Tuning a Nanobody Against an IS402-Like Domain Protein

The target was an insertion element IS402-like domain-containing protein from Lactobacillaceae, possibly one domain of it, and the binder was a nanobody of 113 residues.

Target sequence: MIGYPSDITRQQFELIRPDLEAVRQRTRPRQVDLYEIFNAVLYILRTGSQWRQLPHDFPKWQTAYGYFRRWSEPIDEVGHSQLDLILKKLSIKADYAWVVRHPLHSSF
Starting binder sequence: DVQLVESGGGLVQPGGSLRLSCAASESVFKILLLAWYRQGPGEQRELVAVIDDDGDTSYADSVKGRFTISRDNAKNMVYLLMSNLRPEDTAVYYCNRLLLPPWGQGTQVTVSS

Modelled complex:
């Protein structure tokens, strides 16, 4: 199965999984894979798509949006969220490419 | 709520340059990640450039080396300097926080001979 260009690898995800899991959640279905949820968030952020336009091979958009909202709650006096801090970490330290990569560049 | 308003678009010939501006309603230094997106005719919106609060940047491959994102925290401005413009750069350009808030009207850039 070919993932989306916006996807991170599971190895990259492990760098930030504890930060996401520390965010309080009202409900979490037992089969929800936070990796797939986070990739859905990345797809929306990278494409600028509306949540209802989320491709159907991701988790349901309502589920992904619910996590996005909780991850976006302010955690400090400046108003930063845990998601803000994670996205900066991915952008700068995890070598995450925010943009579509040409296949040859991705192979090298 | 931070509101960001784009301006500076226009008609330009291929090879030309243009600087887009984005005025923020509040202090931009509090925003960790600022971005320019664009949407071409009949296309999905795409992320073009990102700048963090330390000034580190990231660019789409299609614009790397031609576009420069910058921020002026004192003036509450974000800029996109576009050089060596091509017809495929024709789009409505949007400035926003990387997190997806409501989109503004954007600013139209048209590259045509």
């Amino acid at each position: 199965m070919i993932g989306y260009p916006s996807d991170i690898t599971r190895q990259q995800f492990e760098l930030i999984r504890p930060d996401l899991e520390a965010v309080r959640q009202r409900t979490r279905p037992r089969q929800v894979d936070l990796y797939e949820i986070f990739n859905a968030v990345l797809y929306i952020l990278r494409t600028g798509s509306q949540w209802r336009q989320l491709p159907h091979d991701f988790p349901k958009w309502q589920t992904a949006y619910g996590y996005f909202r909780r991850w976006s709650e302010p955690i400090d006096e400046v108003g930063h969220s845990q998601l803000d801090l994670i996205l900066k970490k991915l952008s700068i330290k995890a070598d995450y490419a925010w943009v579509v990569r040409h296949p040859l560049h991705s192979s090298f | 709520d931070v509101q960001l308003v784009e301006s500076g678009g226009g008609l330009v010939q291929p090879g030309g340059s243009l600087r887009l501006s984005c005025a923020a309603s509040e202090s931009v230094f509090k925003i960790l990640l600022l971005a320019w997106y664009r949407q071409g005719p009949g296309e999905q919106r795409e992320l073009v450039a990102v700048i963090d609060d330390d000034g580190d940047t990231s660019y789409a491959d299609s614009v790397k080396g031609r576009f420069t994102i910058s921020r002026d925290n004192a003036k509450n401005m974000v800029y996109l300097l576009m050089s060596n413009l091509r017809p495929e750069d024709t789009a409505v350009y949007y400035c926003n926080r990387l997190l997806l808030p409501p989109w503004g009207q954007g600013t139209q850039v048209t590259v045509s001979s």

Every structure and every gain, loss or tie described here was computed, not measured.

The site was a patch of helices and loops on the target. Its greasy part included Ile44, Leu45, Leu83 and Leu87. Close by lay charged Asp84 and Lys88, and loop residues such as Val78, His80 and Trp98. In the starting model, the binder's Asp53 and Asp54 formed salt bridges with target Lys88, Leu33 lay against Leu87 and Lys88, and the third loop (CDR3) placed Leu98, Leu99 and Leu100 on the greasy part.

1. The first trial made three mutations: isoleucine 31 to phenylalanine and leucine 33 to phenylalanine in the first loop (CDR1), and serine 58 to asparagine in the second (CDR2). Leu33 touched target Leu87 and Lys88; Ile31 and Ser58 had no steady contact. Given these mutations, the binder was predicted to bind the target better, so all three were carried forward. Phe33 kept the old contacts, Phe31 gained none, and Asn58 now met Trp98. Asparagine's greater size may explain that new contact, but the trial couldn't say which mutation helped.

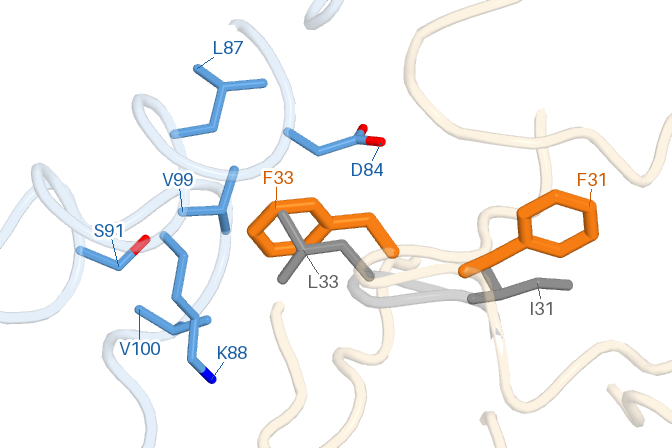
Leucine 33 to phenylalanine and isoleucine 31 to phenylalanine, with the old side chains in gray, the new in orange and target residues, including Leu87 and Lys88, in blue. Throughout, dashed lines are the polar contacts of just the one model drawn; the text follows the consensus of the predictions, so the two can differ.

2. Next came aspartate 52 to asparagine in CDR2 and leucine 100 to tyrosine in CDR3. In the current lead, Asp52 formed a salt bridge with target Lys88, and Leu100 rested on Phe68. Predicted binding by this variant resembled that of the current lead, which stayed unchanged. Asn52 kept only a faint contact with Lys88, as expected once its charge was gone, and Tyr100 held nothing steadily. Neither loss showed in the overall prediction.

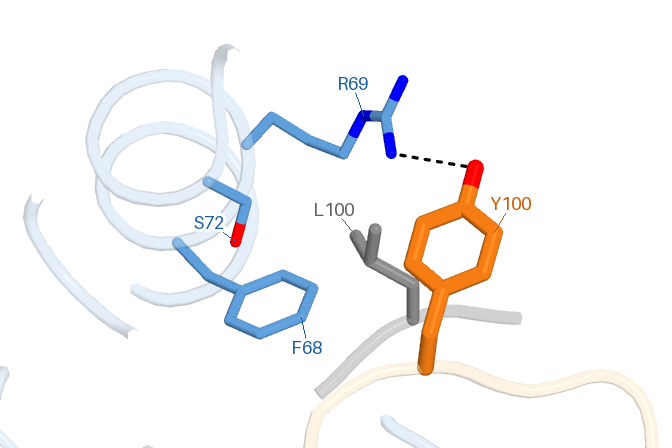
Leucine 100 to tyrosine, near target residues Phe68, Arg69 and Ser72.

3. This trial combined phenylalanine 29 to serine, lysine 30 to arginine and proline 101 to glutamate. Lys30 lay against target Val78, and its backbone hydrogen-bonded to His80; Phe29 and Pro101 had no steady contact. Of the two, the current lead and the variant, neither was predicted to be the better binder, so nothing was carried forward. Arg30 stayed on Val78 and its side chain bonded to the backbone there, while Glu101 made slight contact with Gln50 and Trp51. Arginine keeps lysine's positive charge, which may be why the swap was tolerated.

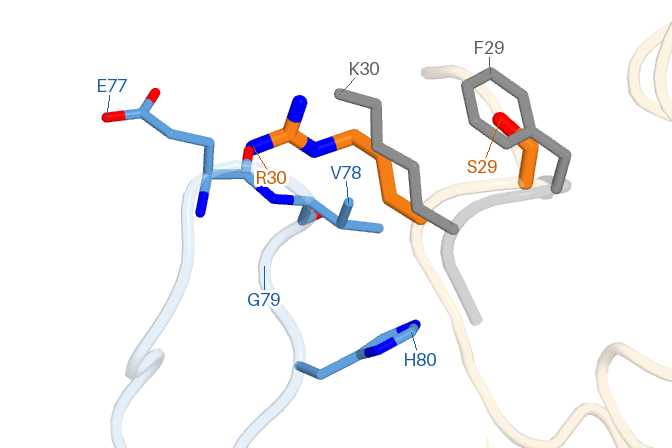
Lysine 30 to arginine and phenylalanine 29 to serine, near target residues Val78 and His80.

4. Two CDR3 leucines changed together: leucine 98 to alanine and leucine 99 to proline. Leu98 sat against target Trp98, and Leu99 covered Leu45, Leu83, Asp84 and Leu87. With both mutations, the binder was predicted to bind the target worse, and the lead stood. Ala98 only grazed Asp84 and Trp98, and Pro99 kept Leu45 alone. The likely reason is lost greasy surface, since both new side chains are smaller than leucine.

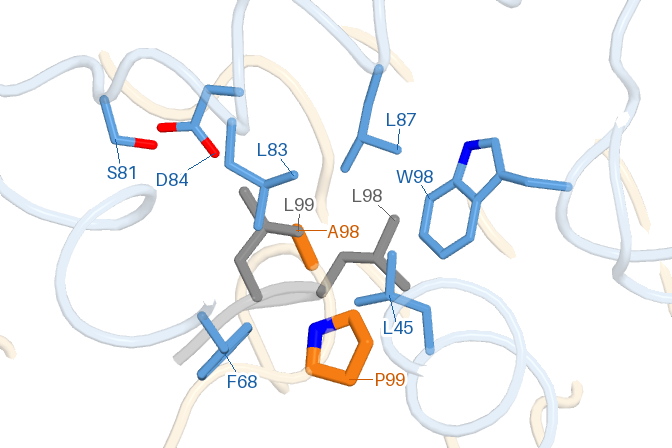
Leucine 99 to proline and leucine 98 to alanine, near target residues Leu45, Leu83, Leu87 and Trp98.

5. Here phenylalanine 33 became tyrosine, threonine 57 valine and asparagine 58 leucine. Phe33 touched target Leu87 and Lys88, Asn58 touched Trp98, and Thr57 touched nothing steadily. Predicted binding by the variant trailed that of the current lead, which was kept. Tyr33 actually gained contacts, reaching Asp84 and hydrogen-bonding to the backbone of Leu87 and Lys88. But the binder shifted: Leu58 moved to Asp95, and Leu47 and Leu98 both left Trp98. Those losses around Trp98 may have outweighed tyrosine's gains.

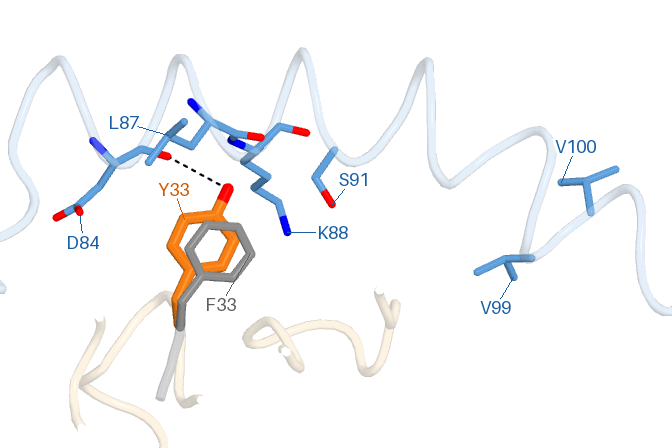
Phenylalanine 33 to tyrosine, near target residues Asp84, Leu87 and Lys88.

6. The mutations were phenylalanine 33 to isoleucine, valine 50 to isoleucine and aspartate 56 to isoleucine. Phe33 again lay on target Leu87 and Lys88, Val50 brushed Trp98, and Asp56 had no steady contact. Of the two, the current lead was predicted to be the better binder by a wide margin. The model could not place the variant reliably, so its contacts can't be read. Losing the aromatic ring at 33 may have contributed, though three changes came at once.

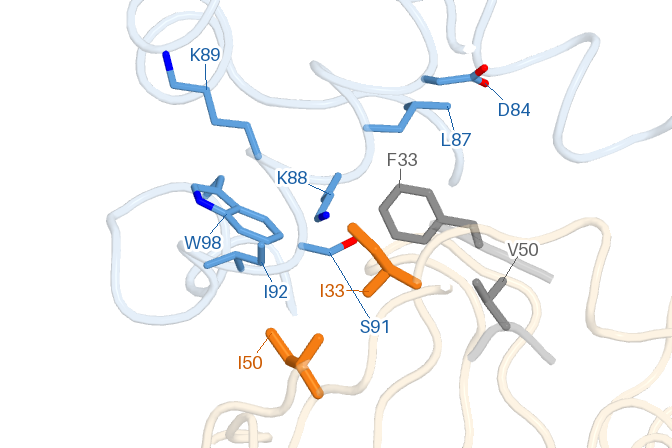
Phenylalanine 33 to isoleucine and valine 50 to isoleucine, near target residues Leu87, Lys88 and Trp98.

7. In CDR3, leucine 100 became glycine and proline 101 became glutamate. Leu100 rested on target Phe68; Pro101 had no steady contact. Given this pair, the binder was predicted to bind the target far better, and both mutations were carried forward. Gly100 touched nothing steadily and Glu101 only skimmed Trp51, yet the binder shifted. Leu98 now reached Leu45, Leu99 reached Val41, and Gln44 reached Thr47, while Leu99 gave up Leu83 and Asp84. Perhaps removing a bulky side chain let the loop resettle, but the contacts alone don't account for so large a gain.

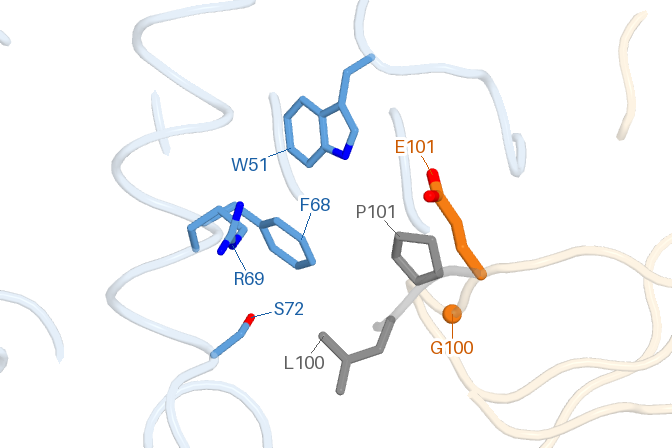
Leucine 100 to glycine and proline 101 to glutamate, near target residues Trp51 and Phe68.

8. From this new lead, the mutations were lysine 30 to methionine, tyrosine 59 to phenylalanine and leucine 98 to serine. Lys30 held target His80 through its backbone, Tyr59 lightly met Val99, and Leu98 lay on Leu45. Predicted binding by the variant trailed far behind that of the current lead. It had no reliable placement to inspect. Small, polar serine is a poor match for greasy Leu45, which may be part of the reason.

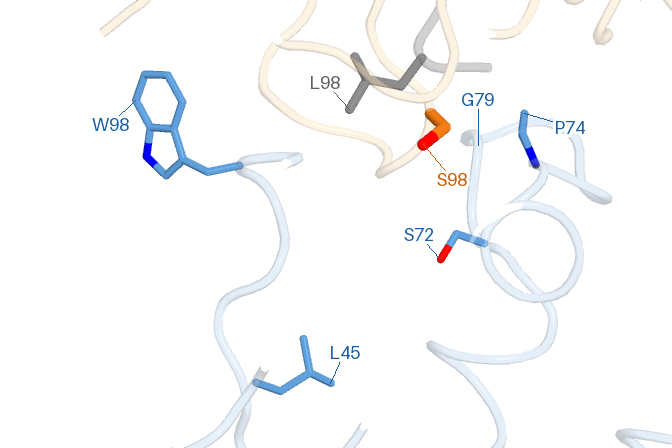
Leucine 98 to serine, near target residues Leu45 and Trp98.

9. Aspartates 52 and 53 both became asparagine, and leucine 98 became valine. Both aspartates formed salt bridges with target Lys88, and Leu98 covered Leu45. Of the two, the current lead was predicted to be much the better binder. Asn53 still hydrogen-bonded to Lys88, Asn52 hardly reached it, and Val98 touched Leu45 and Trp98. With the greasy contact largely kept, the loss of two negative charges facing a lysine is the likelier cause.

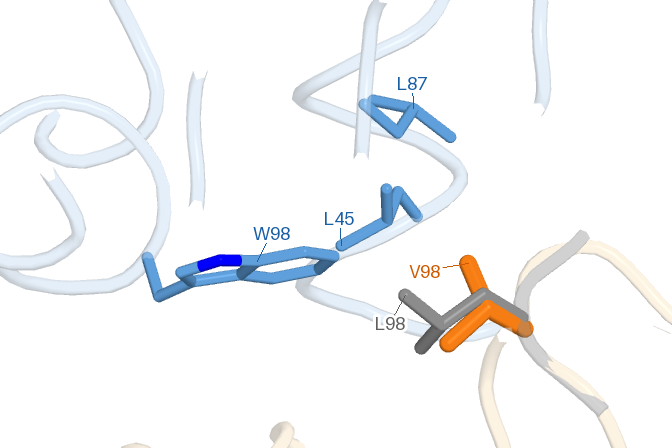
Leucine 98 to valine, near target residues Leu45, Leu87 and Trp98.

10. This trial made leucine 32 histidine, phenylalanine 33 arginine and aspartate 53 tryptophan. Leu32 touched target His80 and Asp84, Phe33 touched Leu87 and Lys88, and Asp53 paired with Lys88. So altered, the binder was predicted to bind the target far worse. Arg33 formed a salt bridge with Asp84, Trp53 covered His80, Asp84 and Lys88, and Asp56 took up a salt bridge with Lys88. Yet the binder shifted, His32 held nothing, and the bonds from Lys30 to His80 and Arg45 to Gly48 disappeared. The new charge pairs apparently didn't repay those losses.

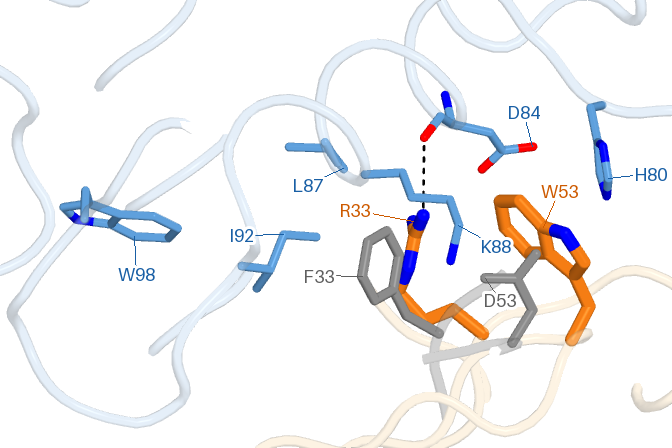
Phenylalanine 33 to arginine and aspartate 53 to tryptophan, near target residues His80, Asp84 and Lys88.

11. Three CDR2 residues changed: valine 50 to arginine, aspartate 52 to glycine and aspartate 53 to glutamate. Val50 lay against target Trp98, and both aspartates paired with Lys88. Predicted binding by the variant fell far short of the current lead's. Its placement was too uncertain to describe. Glutamate keeps the negative charge at 53, so the likelier trouble is the positive charge added at 50 or the negative one lost at 52.

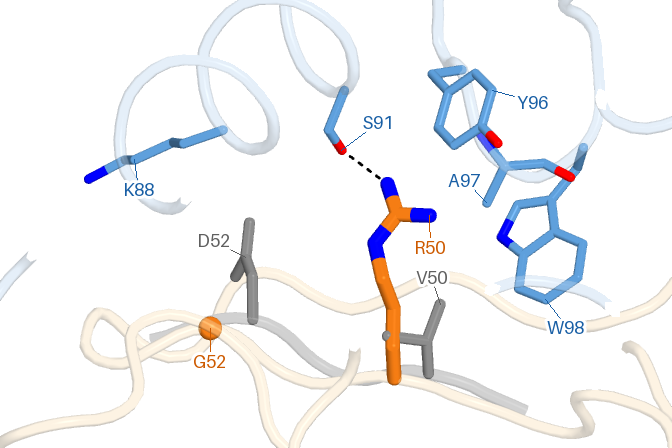
Valine 50 to arginine and aspartate 52 to glycine, near target residues Lys88 and Trp98.

12. In CDR1, lysine 30 became tryptophan and leucine 32 became tyrosine. Lys30 held target His80 through its backbone, and Leu32 touched His80 and Asp84. Of the two, the current lead was again predicted to be far the better binder. No dependable model of the variant emerged. Two larger aromatic side chains may have crowded this edge, but no contacts were available to confirm it.

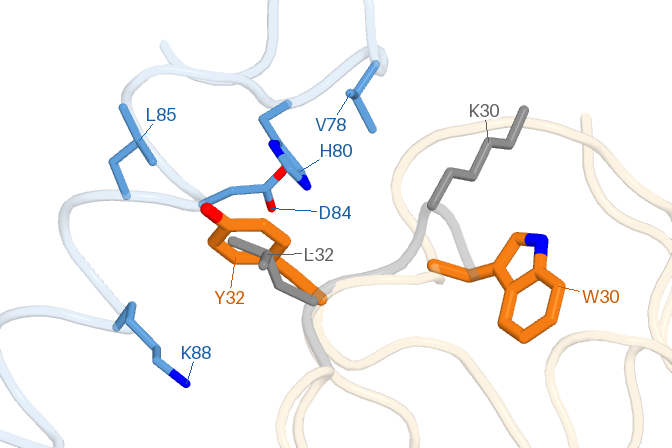
Leucine 32 to tyrosine and lysine 30 to tryptophan, near target residues Val78, His80 and Asp84.

13. Phenylalanine 33 became glutamate, aspartate 54 methionine and leucine 98 proline. Phe33 covered target Leu87 and Lys88, Asp54 paired with Lys88, and Leu98 lay on Leu45. With these mutations, the binder was predicted to bind the target far worse, and its position on the target was unresolved. Uncharged methionine cannot form Asp54's salt bridge, a plausible share of the loss.

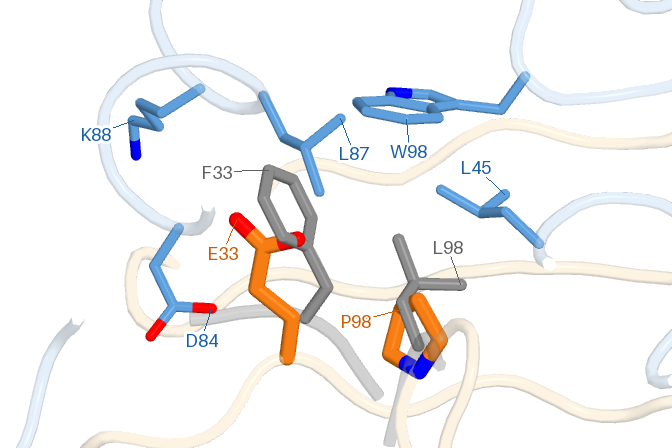
Phenylalanine 33 to glutamate and leucine 98 to proline, laid onto the earlier design's pose near target residues Leu45, Leu87 and Lys88.

14. Phenylalanine 33 became tryptophan and aspartate 53 became lysine. Phe33 touched target Leu87 and Lys88, and Asp53 paired with Lys88. Predicted binding by the variant trailed the current lead's by a wide margin. Trp33 kept both contacts and added a hydrogen bond to the backbone of Asp84. Lys53 only brushed Val78 and His80, and although Asp56 now paired with Lys88, the bonds from Lys30 and Arg45 were lost. Placing a positive charge near Lys88 probably caused repulsion.

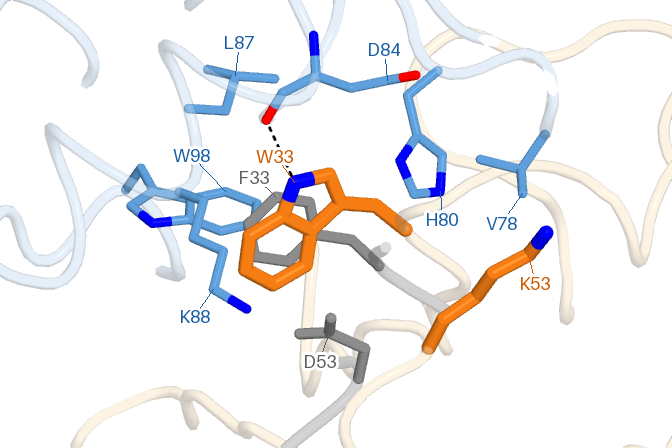
Phenylalanine 33 to tryptophan and aspartate 53 to lysine, near target residues Asp84, Leu87 and Lys88.

15. Leucine 32 became isoleucine, tyrosine 59 phenylalanine and leucine 99 valine. Leu32 touched target His80 and Asp84, Tyr59 lightly met Val99, and Leu99 covered Val41, Ile44, Leu45 and Phe68. Of the two, the current lead was predicted to be the better binder. Ile32 and Phe59 kept their old contacts, but Val99 lost Val41 and Ile44 while gaining Leu83, and Gln44 let go of Tyr43 and Thr47. Valine's shorter side chain probably covered less of the greasy surface.

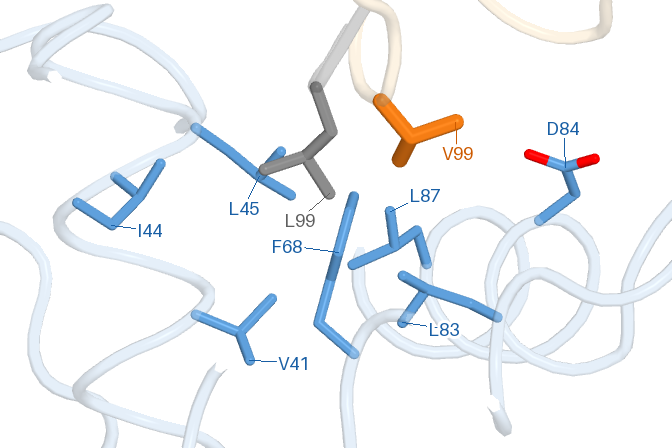
Leucine 99 to valine, near target residues Val41, Ile44, Leu45 and Phe68.

16. Phenylalanine 33 became leucine, the starting residue there, and aspartate 54 became glutamine. Phe33 lay on target Leu87 and Lys88, and Asp54 paired with Lys88. Given both mutations, the binder was predicted to bind the target far worse, with no trustworthy placement. Glutamine is polar but uncharged, so the lost salt bridge may have mattered; the pairing leaves leucine's share unknown.

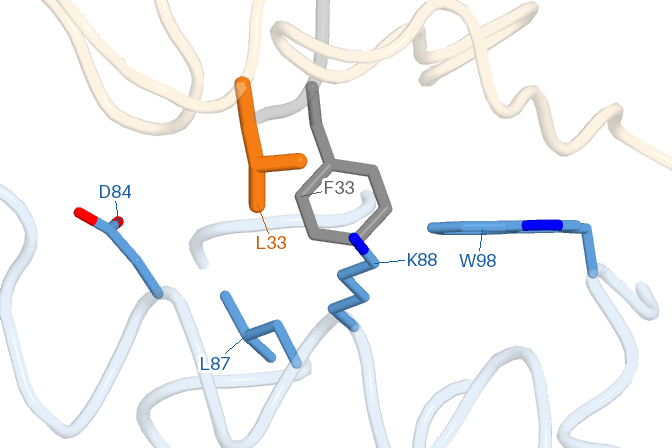
Phenylalanine 33 to leucine, near target residues Asp84, Leu87 and Lys88.

17. The last trial made asparagine 58 leucine, tyrosine 59 valine and leucine 98 tryptophan. Asn58 touched target Trp98, Tyr59 lightly met Val99, and Leu98 covered Leu45. Predicted binding by the variant was far below that of the current lead. Trp98 of the binder kept Leu45 and added Leu87, but Leu58 and Val59 held nothing steadily, and the shifted binder lost Leu99's contact with Val41. The larger aromatic residue apparently didn't make up for contacts lost elsewhere.

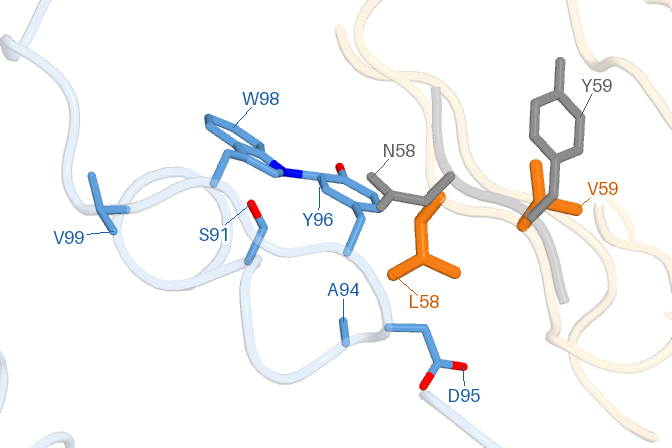
Asparagine 58 to leucine and tyrosine 59 to valine, near target residues Trp98 and Val99.

The lead from trial 7 therefore remained the best overall. It carried Phe31, Phe33, Asn58, Gly100 and Glu101, and was predicted to bind far better than the start, with moderate confidence in its interface.

Final binder sequence: DVQLVESGGGLVQPGGSLRLSCAASESVFKFLFLAWYRQGPGEQRELVAVIDDDGDTNYADSVKGRFTISRDNAKNMVYLLMSNLRPEDTAVYYCNRLLGEPWGQGTQVTVSS

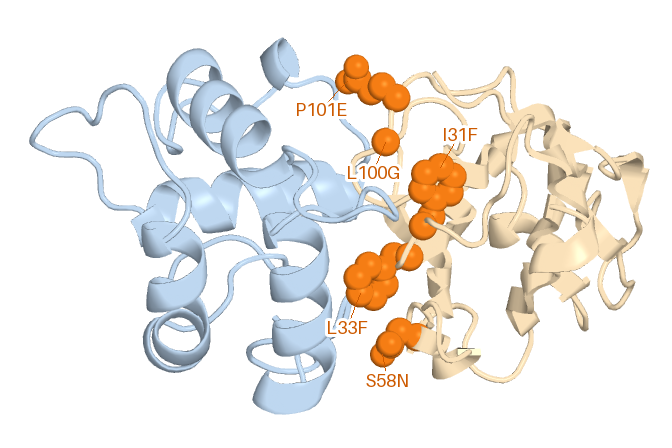
The whole final complex, with the target in pale blue, the binder in pale orange and the side chains that differ from the start as orange spheres.

What, then, did this target want from a binder? The predictions favored negative charge facing target Lys88, from Asp52, Asp53 and Asp54. Every variant that lost the charge at 53 or 54 fell far behind, though always with other mutations present. Position 52 was less clear, since asparagine there was tolerated once.

They also favored greasy side chains of the right size: Phe33 on Leu87 and Lys88, Leu98 on Leu45, and Leu99 across Val41, Ile44, Leu45 and Phe68. No replacement tried at these three positions after trial 1 came out ahead, but none was tested alone. Leu32, beside His80 and Asp84, and Val50, against Trp98, are also best left alone on this evidence. Asn58 suited Trp98, and leucine there sat in two losing combinations. At position 30, arginine was tolerated, while methionine and tryptophan appeared in much weaker variants.

Glycine 100 with glutamate 101 accompanied the largest predicted gain; their separate shares remain unknown. The things to avoid are positive charge near Lys88, small or polar replacements for the CDR3 leucines, and the assumption that one added contact will pay for several lost ones.